# Minibinder variants against the bacterial glycine cleavage system H protein

The target was the bacterial glycine cleavage system H protein.

Target sequence: MDPAQLKYSASHEWVAVEGETATLGISAFAVKQLTDLVYIELPAVGTQIKTGEPFGEVESVKAVSDLYAPVDGEVLEVNESLQDNLGVLSDDSFGEGWMLKIKLQDPSQVDSLMGQEAYKQHCATG

Starting binder sequence: GPLTEAEITELMQYIYKAVRGMSDEEKVRTMKAMMKIEPRDSEAKREIFQEFIRRLERKAEKHRRQ

In silico complex, binder last:
């Protein structure tokens, strides 16, 4: 996926919109901050996720981080392969490192998220 | 001697795979039992097991609040 076409949350989740569905993951910046990953926990298909609430977690040797829903939706697909190949989160953060595919509850919620340039500025200031 | 960062990463990944499918309570009990039988002269491994138990207990508490 092209990072320039994505939307981003302040907690570093990215959103790729395709019609009434979206793909979610975490940015390369977030993965770099976490370093060596050891665990990921994602919700089951059919789970309702809600903006600002945790939908899962990722762990490194150094830290435990919640994953926050950037928009409301219903989980359609989960990337089950991540548990057995966490390296793709760093190697292809915006492609093979995808986490969920969801049915959007309200696609207009994406309009309140950051574009790439605003997100780069967010990462630069902390 | 001390574990390298790669060895720590691999150990933690292995432990998470080993307890996959257990209940929250069983995960905690299993890790506490494993820590008791580990060689006591490996301080680095003991610290990793203690951190793992803390993470598992946090997850158990979080799940109970659901």
């Amino acid at each position: 996926m092209d990072p320039a076409q994505l939307k981003y949350s302040a907690s570093h989740e990215w959103v790729a919109v395709e019609g009434e569905t979206a793909t979610l993951g975490i940015s390369a910046f977030a993965v770099k901050q976490l370093t060596d990953l050891v665990y990921i926990e994602l919700p089951a298909v059919g789970t309702q996720i809600k903006t600002g609430e945790p939908f899962g977690e990722v762990e490194s040797v150094k830290a435990v981080s919640d994953l926050y829903a950037p928009v409301d939706g219903e989980v359609l697909e989960v990337n089950e392969s991540l548990q057995d190949n966490l390296g793709v989160l760093s190697d292809d953060s915006f492609g093979e490192g995808w986490m969920l595919k969801i049915k959007l509850q309200d696609p207009s919620q994406v309009d309140s998220l950051m574009g790439q340039e605003a997100y780069k500025q967010h990462c630069a200031t902390g | 001697g001390p574990l390298t960062e790669a060895e720590i990463t691999e150990l933690m990944q292995y432990i998470y795979k080993a307890v996959r499918g257990m209940s929250d309570e069983e995960k905690v009990r299993t890790m506490k039992a494993m820590m008791k039988i580990e060689p006591r002269d490996s301080e680095a491994k003991r610290e990793i097991f203690q951190e793992f138990i803390r993470r598992l207990e946090r997850k158990a508490e979080k799940h109970r609040r659901q």

All structures and binding effects described here were predicted by computation rather than measured.

## 1. R20E and R55N

The first variant introduced R20E and R55N into the starting design, the initial baseline. The binder's loop residue Arg20 had formed a salt bridge with target Asp84. Its Arg55, in helix 3, had paired with target Glu59, hydrogen-bonded to the backbone of Ser60 and Val61, and rested against Val64.

Swapped into the baseline, these edits were predicted to impair binding severely. No reliable bound arrangement emerged. Removing two positive charges beside acidic target residues was probably costly, although the edits could not be judged separately.

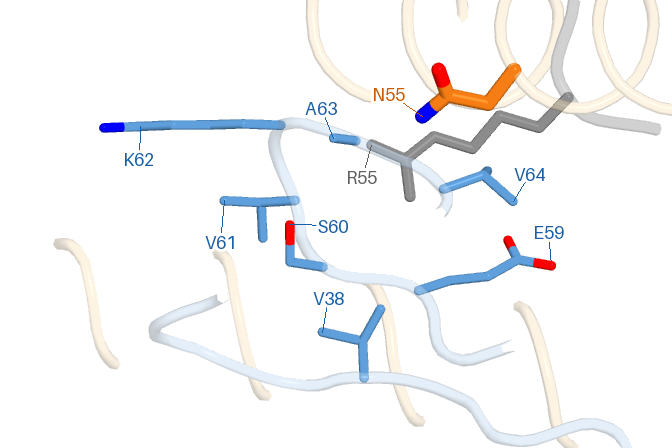
R55N is shown near target Glu59, Ser60, Val61 and Val64, with the old side chain gray, the new one orange and target residues blue. Each close-up shows one of several predicted models, with close polar atoms joined by dashes; the text counts only contacts that most of the models share.

## 2. Q13V and R55Y

This variant combined Q13V with R55Y. Binder Gln13, in helix 1, had hydrogen-bonded to the backbone of target Leu37 and touched Val38, while binder Arg55 had engaged target Glu59, Ser60, Val61 and Val64.

Judged against the baseline, the variant's modelled hold was far looser. Its placement was uncertain, leaving new contacts unknown. Valine lacks a hydrogen-bonding side chain and tyrosine lacks a positive charge, so either edit may have removed a polar anchor.

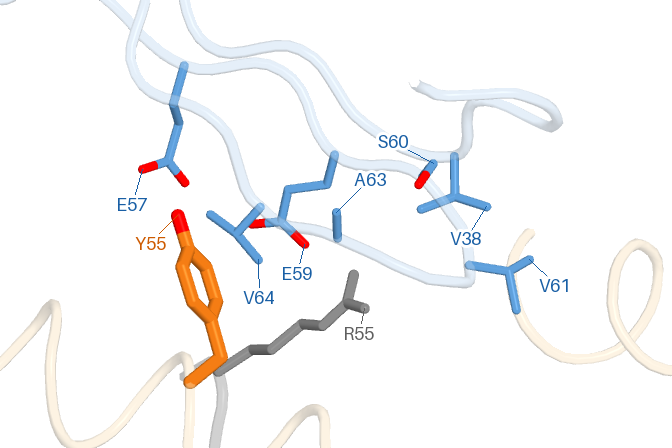
R55Y is shown near target Glu59, Ser60 and Val61, with the variant superimposed on the baseline's pose.

## 3. R55K and K62L

R55K and K62L both altered helix 3, where binder Arg55 had held target Glu59 and the adjoining backbone, and binder Lys62 had paired with target Glu57 and Asp66.

Considered together, the edits tended to worsen predicted binding greatly. The complex could not be modelled with confidence. Lysine retained the charge at position 55 but probably could not reproduce arginine's several hydrogen bonds, and leucine offered the acidic residues no counter-charge.

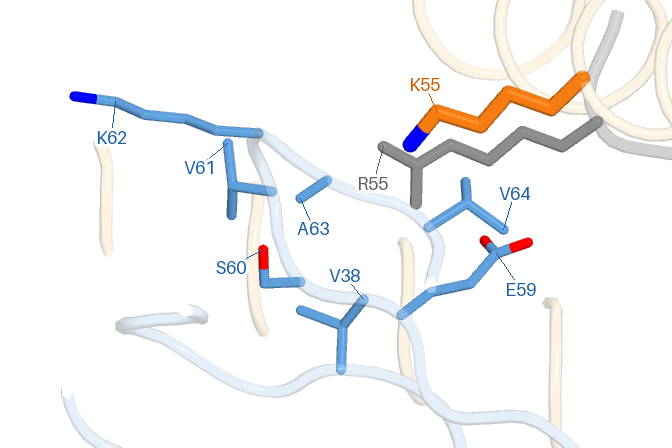
R55K is shown beside target Glu59, Ser60, Val61 and Val64.

## 4. Y16F and K59H

Y16F replaced binder Tyr16 in helix 1, which had lain against target Val38, Tyr39 and Glu59 and hydrogen-bonded to the last. K59H replaced binder Lys59 in helix 3, which had touched target Tyr39 and formed salt bridges with Glu57 and Glu59.

The resulting binder was predicted to be much looser than the baseline, and its contacts could not be assigned. Losing both the hydroxyl and a dependable positive charge may have deprived target Glu59 of two partners.

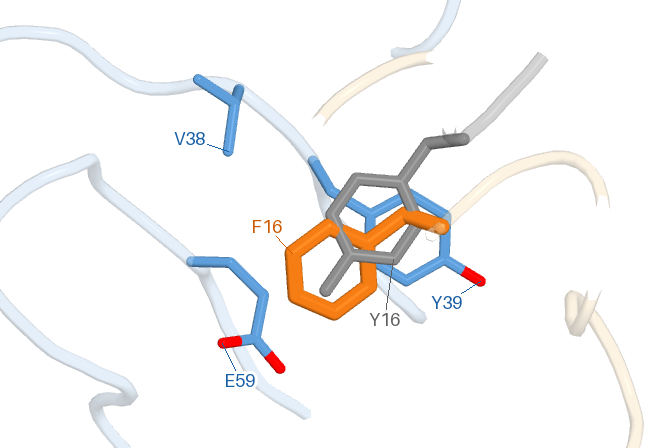
Y16F is shown with target Val38, Tyr39 and Glu59.

## 5. Y16N and R20E

Y16N and R20E changed the binder tyrosine that had met target Val38, Tyr39 and Glu59, and the loop arginine that had paired with target Asp84.

The expected effect was much weaker binding. No trustworthy complex was obtained. Asparagine was probably too small to replace the aromatic ring, and glutamate may have been repelled by target Asp84, but their shares of the loss were unknown.

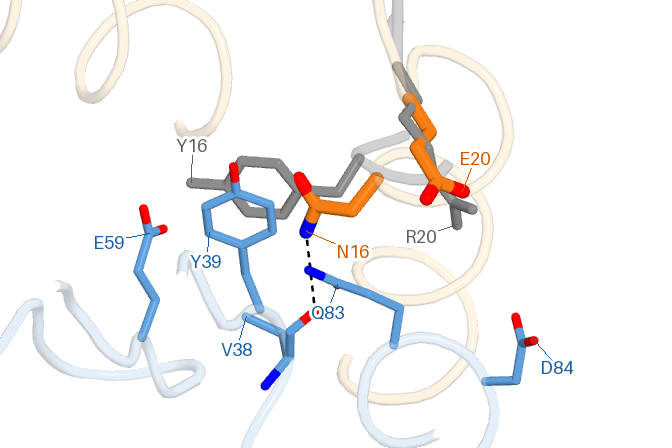
Y16N and R20E are shown with target Val38, Tyr39, Glu59, Gln83 and Asp84.

## 6. E5M and M12W

E5M and M12W both lay in helix 1. Binder Glu5 had sat close to the like charge of target Asp36, and binder Met12 had nestled against target Val38 and Val61.

Introduced into the baseline, the pair boosted computed binding, and both edits were carried forward. Met5 contacted target Asp36 and Val61, whereas Trp12 kept only Val38. Elsewhere, binder Gln13 reached target Leu86, and binder Arg58 and Lys62 lost their salt bridges to target Glu57. Exchanging repulsion for packing at position 5 was a plausible source of the gain, though that edit was not tested alone.

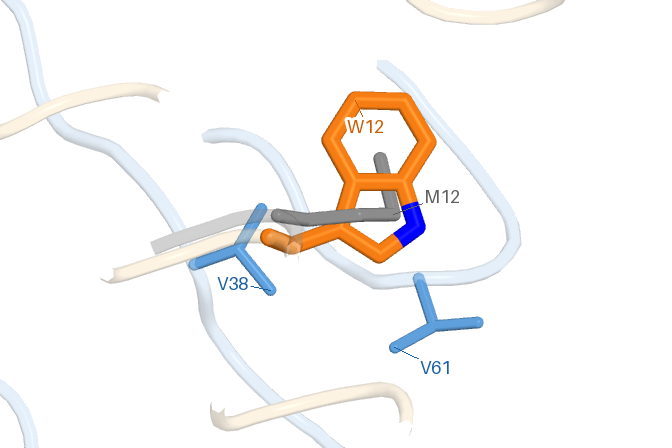
M12W is shown beside target Val38 and Val61.

## 7. T9H and R20Y

T9H replaced binder Thr9, which had touched target Asp36 from helix 1, and R20Y replaced the loop partner of target Asp84.

Relative to the baseline, the predicted grip was far looser. His9 contacted target Asp36 and Val61 and hydrogen-bonded to the Leu37 backbone, while Tyr20 found no lasting partner. Binder Gln13 lost its own bond to that backbone, and binder Met5 lost its packing. Histidine may therefore have gained contacts at its neighbours' expense, alongside the loss of the loop's salt bridge.

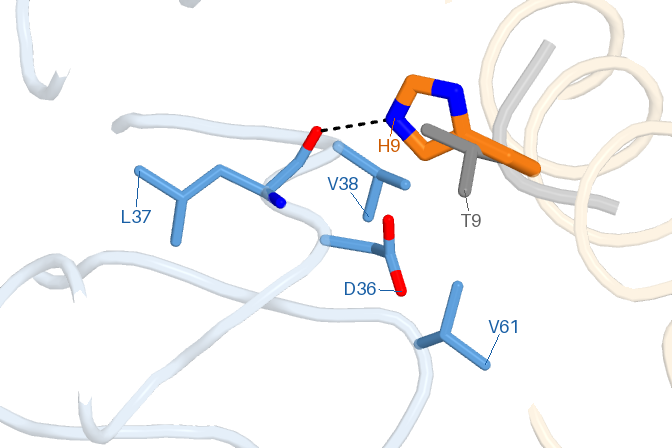
T9H is shown with target Asp36, Leu37, Val38 and Val61.

## 8. W12M and F52V

W12M returned methionine to binder position 12, where tryptophan had touched target Val38. F52V altered a helix 3 residue with no persistent target contact.

Taken together, the edits tended to improve modelled binding, and this variant became the baseline. Met12 again reached both target Val38 and Val61, while Val52 made no stable contact. Binder Lys59 regained target Tyr39, and binder His63 hydrogen-bonded to target Glu41. Flexible methionine may have fitted the two valines better than a bulky ring, although an indirect effect of F52V was also possible.

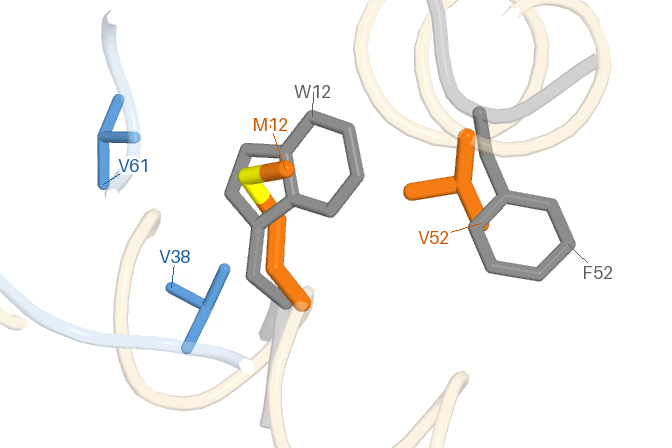
W12M and F52V are shown with target Val38 and Val61.

## 9. Y16E and K17Q

Y16E and K17Q changed neighbours in helix 1. Binder Tyr16 had contacted target Val38 and Tyr39 and hydrogen-bonded to Glu59, while binder Lys17 had only grazed target Gln83 and Asp84.

This variant was computed to bind far more loosely than the baseline. Glu16 still touched target Tyr39 but brought a negative charge close to Glu59, and Gln17 merely brushed target Gln83. Trading a ring and a hydrogen bond for repulsion offered a likely explanation, though K17Q may have contributed.

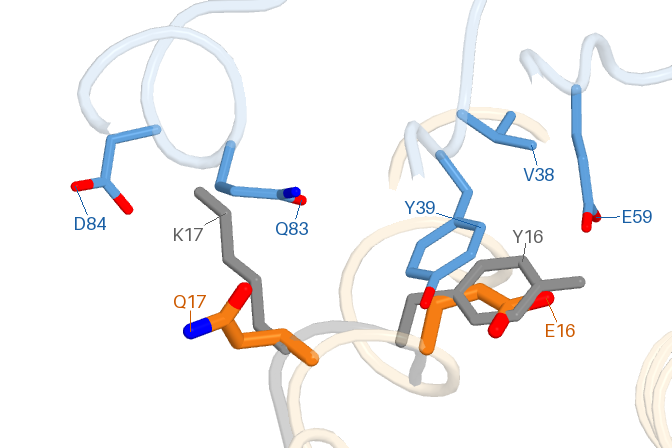
Y16E and K17Q are shown near target Val38, Tyr39, Glu59, Gln83 and Asp84.

## 10. Y16F and R20P

Y16F and R20P replaced binder Tyr16, whose hydroxyl had bonded to target Glu59, and binder Arg20, which had paired with target Asp84.

The predicted effect was weaker binding. Phe16 preserved packing against target Val38 and Tyr39 without the hydrogen bond. Pro20 made no lasting contact, although binder Lys17 took over the pairing with target Asp84. The missing hydroxyl, a loop constrained by proline, or both could have accounted for the decline.

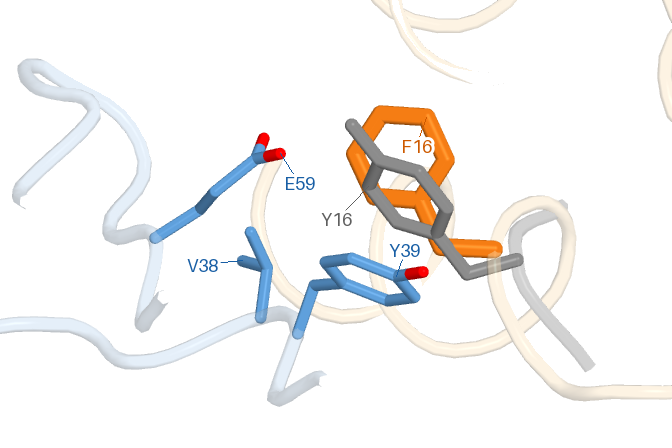
Y16F is shown beside target Val38, Tyr39 and Glu59.

## 11. I8V and R55K

I8V shortened binder Ile8, which had touched target Val61 from helix 1. R55K replaced the arginine spanning target Glu59, Ser60, Val61 and Val64.

Placed in the baseline, these edits sharply impaired predicted binding. Val8 still touched target Val61, and Lys55 kept the salt bridge to target Glu59, but the backbone hydrogen bonds and Val64 contact disappeared. Binder Lys59 also lost its bridge to target Glu59. Charge alone thus seemed insufficient at position 55, though a cost from I8V could not be excluded.

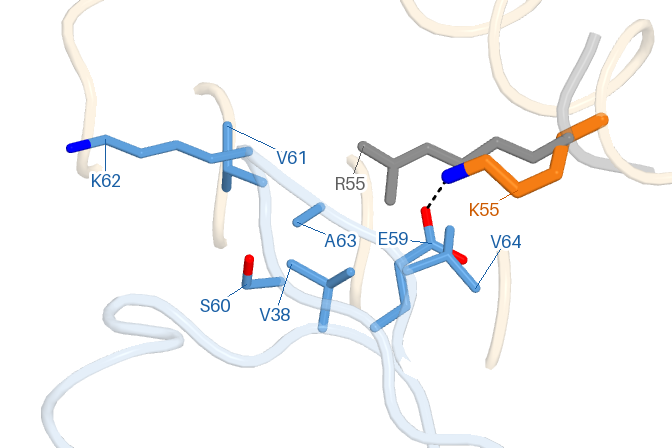
R55K is shown with target Glu59, Ser60, Val61 and Val64.

## 12. T9V and H63R

T9V changed the binder threonine resting against target Asp36. H63R changed binder His63 in helix 3, which had hydrogen-bonded to target Glu41.

Compared with the baseline, the modelled hold was neither firmer nor looser, and neither edit was kept. Val9 contacted target Asp36 and Val38, and Arg63 formed a salt bridge with target Glu41, while binder Tyr16 lost contact with target Val38. The variant seemed to have exchanged interactions of similar worth.

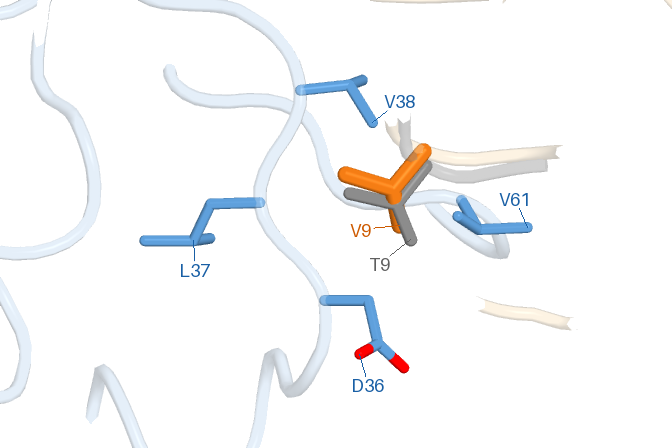
T9V is shown near target Asp36, Leu37, Val38 and Val61.

## 13. R20E and H63R

R20E and H63R replaced the binder residues that had engaged target Asp84 and Glu41, respectively.

This combination tended to leave predicted binding alone, and the baseline was retained. Glu20 sat near the like charge of target Asp84, but binder Lys17 formed a salt bridge to that aspartate, and Arg63 formed one to target Glu41. These pairings may have offset the charge reversal, suggesting that Arg20 was dispensable in this setting.

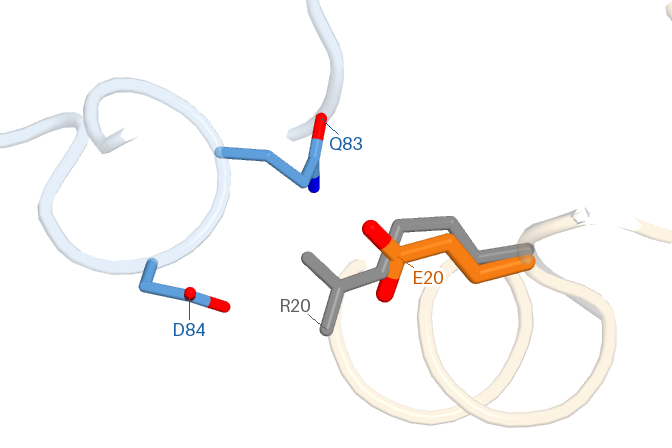
R20E is shown beside target Gln83 and Asp84.

## 14. R20V and R55W

R20V and R55W exchanged two binder arginines, the first paired with target Asp84 and the second with target Glu59 and the nearby backbone.

The computed effect was far weaker binding. The binder could not be placed reliably. Since position 20 had tolerated a charge reversal in variant 13, the likelier cause was Trp55, which lacked arginine's charge and its multiple hydrogen-bond donors.

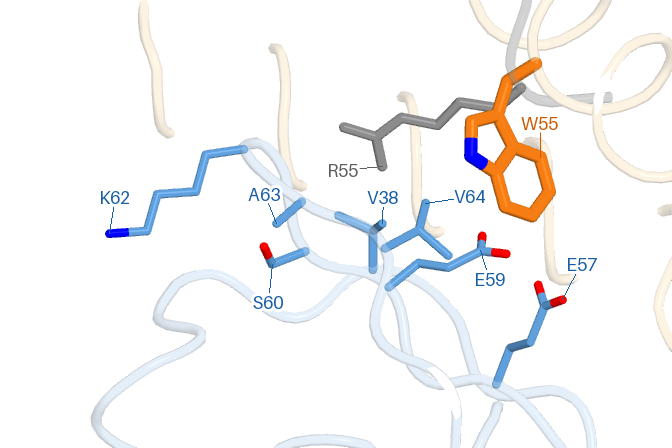
R55W is shown with target Glu57, Glu59, Ser60 and Val64.

## 15. K27G and P39A

K27G and P39A both lay in helix 2. Binder Lys27 had made only glancing contact with target Tyr39, and binder Pro39 had no consistent target partner.

Substituted into the baseline, the pair boosted predicted binding, and both edits were carried forward. Neither Gly27 nor Ala39 engaged the target persistently, so the contacts did not explain the gain. An effect on the binder's own fold was possible.

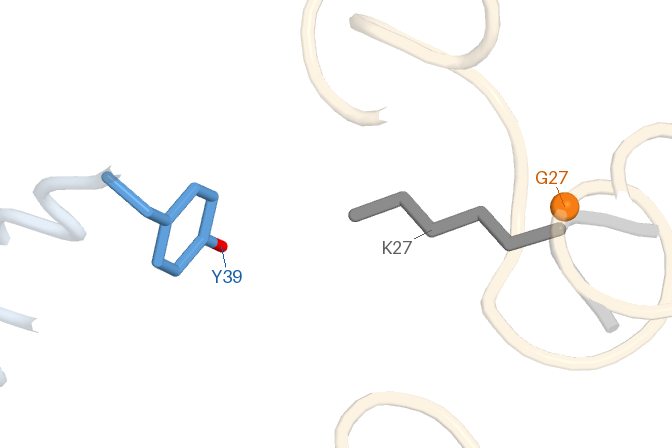
K27G is shown near target Tyr39.

## 16. M5Q and K59R

M5Q replaced binder Met5, which had lain against target Asp36 and Val61. K59R replaced binder Lys59, the partner of target Tyr39, Glu57 and Glu59.

Against the baseline, the variant's expected hold was looser. Arg59 kept those contacts and added a salt bridge to target Glu41, but Gln5 only skimmed target Asp36 and Val61. Binder Tyr16 also stopped packing against target Glu59. Lost packing may have outweighed the extra charge pair.

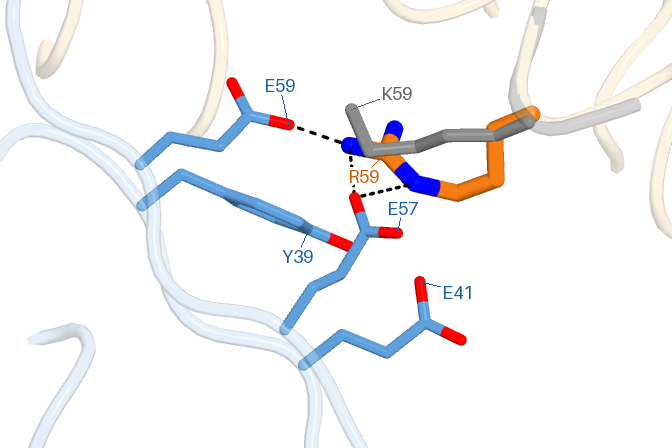
K59R is shown with target Tyr39, Glu41, Glu57 and Glu59.

## 17. K17Y and R55N

K17Y changed binder Lys17, which in this baseline had paired with target Asp84. R55N changed the arginine contacting target Glu59, Ser60, Val61 and Val64.

Together, the edits tended to worsen computed binding. Tyr17 leaned on target Asp84, which lost its salt bridges to binder positions 17 and 20. Asn55 touched and hydrogen-bonded to target Glu59 alone. Its shorter reach and the lost charge pairs at both sites probably contributed.

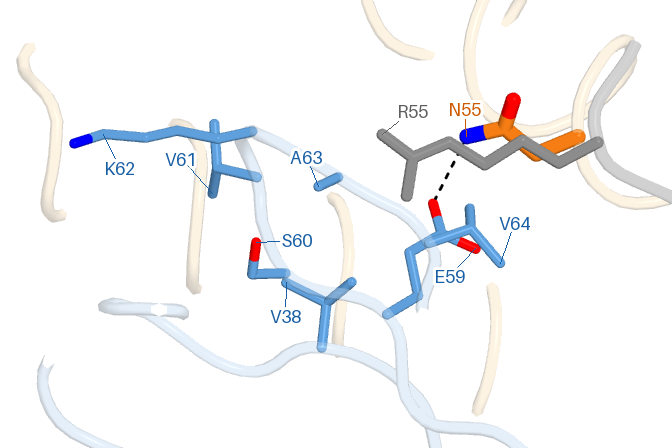
R55N is shown beside target Glu59, Ser60, Val61 and Val64.

## 18. R20N and K59D

R20N replaced binder Arg20, which had hydrogen-bonded to target Gln83 and paired with Asp84. K59D replaced the binder lysine that had touched target Tyr39 and bridged Glu57 and Glu59.

This binder was predicted to be far looser than the baseline. Asn20 scarcely reached target Gln83, and Asp59 faced the negative charges of target Glu41, Glu57 and Glu59. Repulsion from this acidic cluster was a likely cause, possibly compounded by the lost loop contacts.

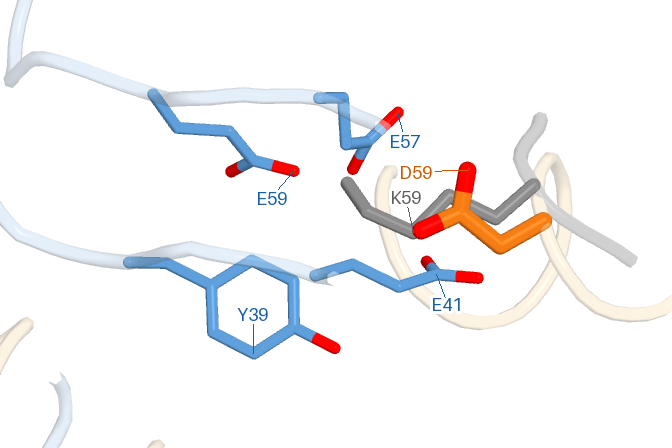
K59D is shown near target Tyr39, Glu41, Glu57 and Glu59.

## Final design and target preferences

The best design was variant 15, which differed from the start by E5M, K27G, P39A and F52V. It was predicted to bind far better than the starting design, with a confidently modelled interface.

Final binder sequence: GPLTMAEITELMQYIYKAVRGMSDEEGVRTMKAMMKIEARDSEAKREIFQEVIRRLERKAEKHRRQ

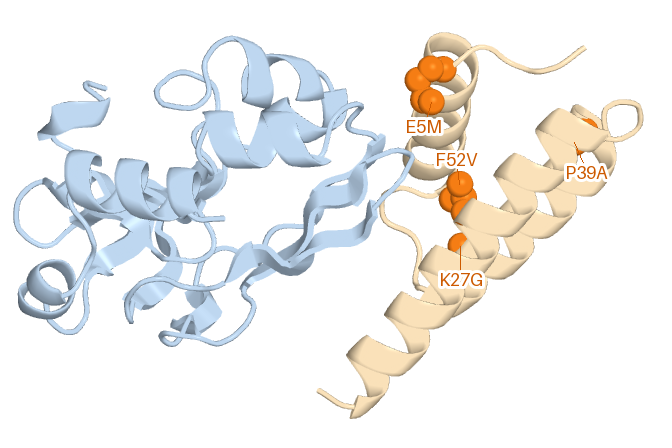
The whole final complex is shown with the target pale blue, the binder pale orange and side chains that differ from the start as orange spheres.

The predictions favored positive side chains on binder helix 3, facing the target's acidic strands. Binder Arg55 combined a salt bridge to target Glu59 with backbone hydrogen bonds, and every variant replacing it fared worse, even with lysine, though each carried a second edit. Binder Lys59 and Lys62 together complemented target Glu57, Glu59 and Asp66, and either histidine or arginine at position 63 suited target Glu41.

On helix 1, the predictions favored nonpolar Met5, Ile8 and Met12 around target Val38 and Val61, a small residue at position 9, and Gln13 bonding to the target backbone. Binder Tyr16 supplied both a ring for packing and a hydroxyl for target Glu59, and no variant without it matched its baseline. Target Asp84 appeared to want a positive partner, which binder Lys17 or Arg20 could provide.

The predictions disfavored variants that replaced binder Arg55 or Tyr16, and those placing an acidic residue at binder position 16 or 59 fared very poorly. An added contact was no assurance of better predicted binding when existing ones were lost with it.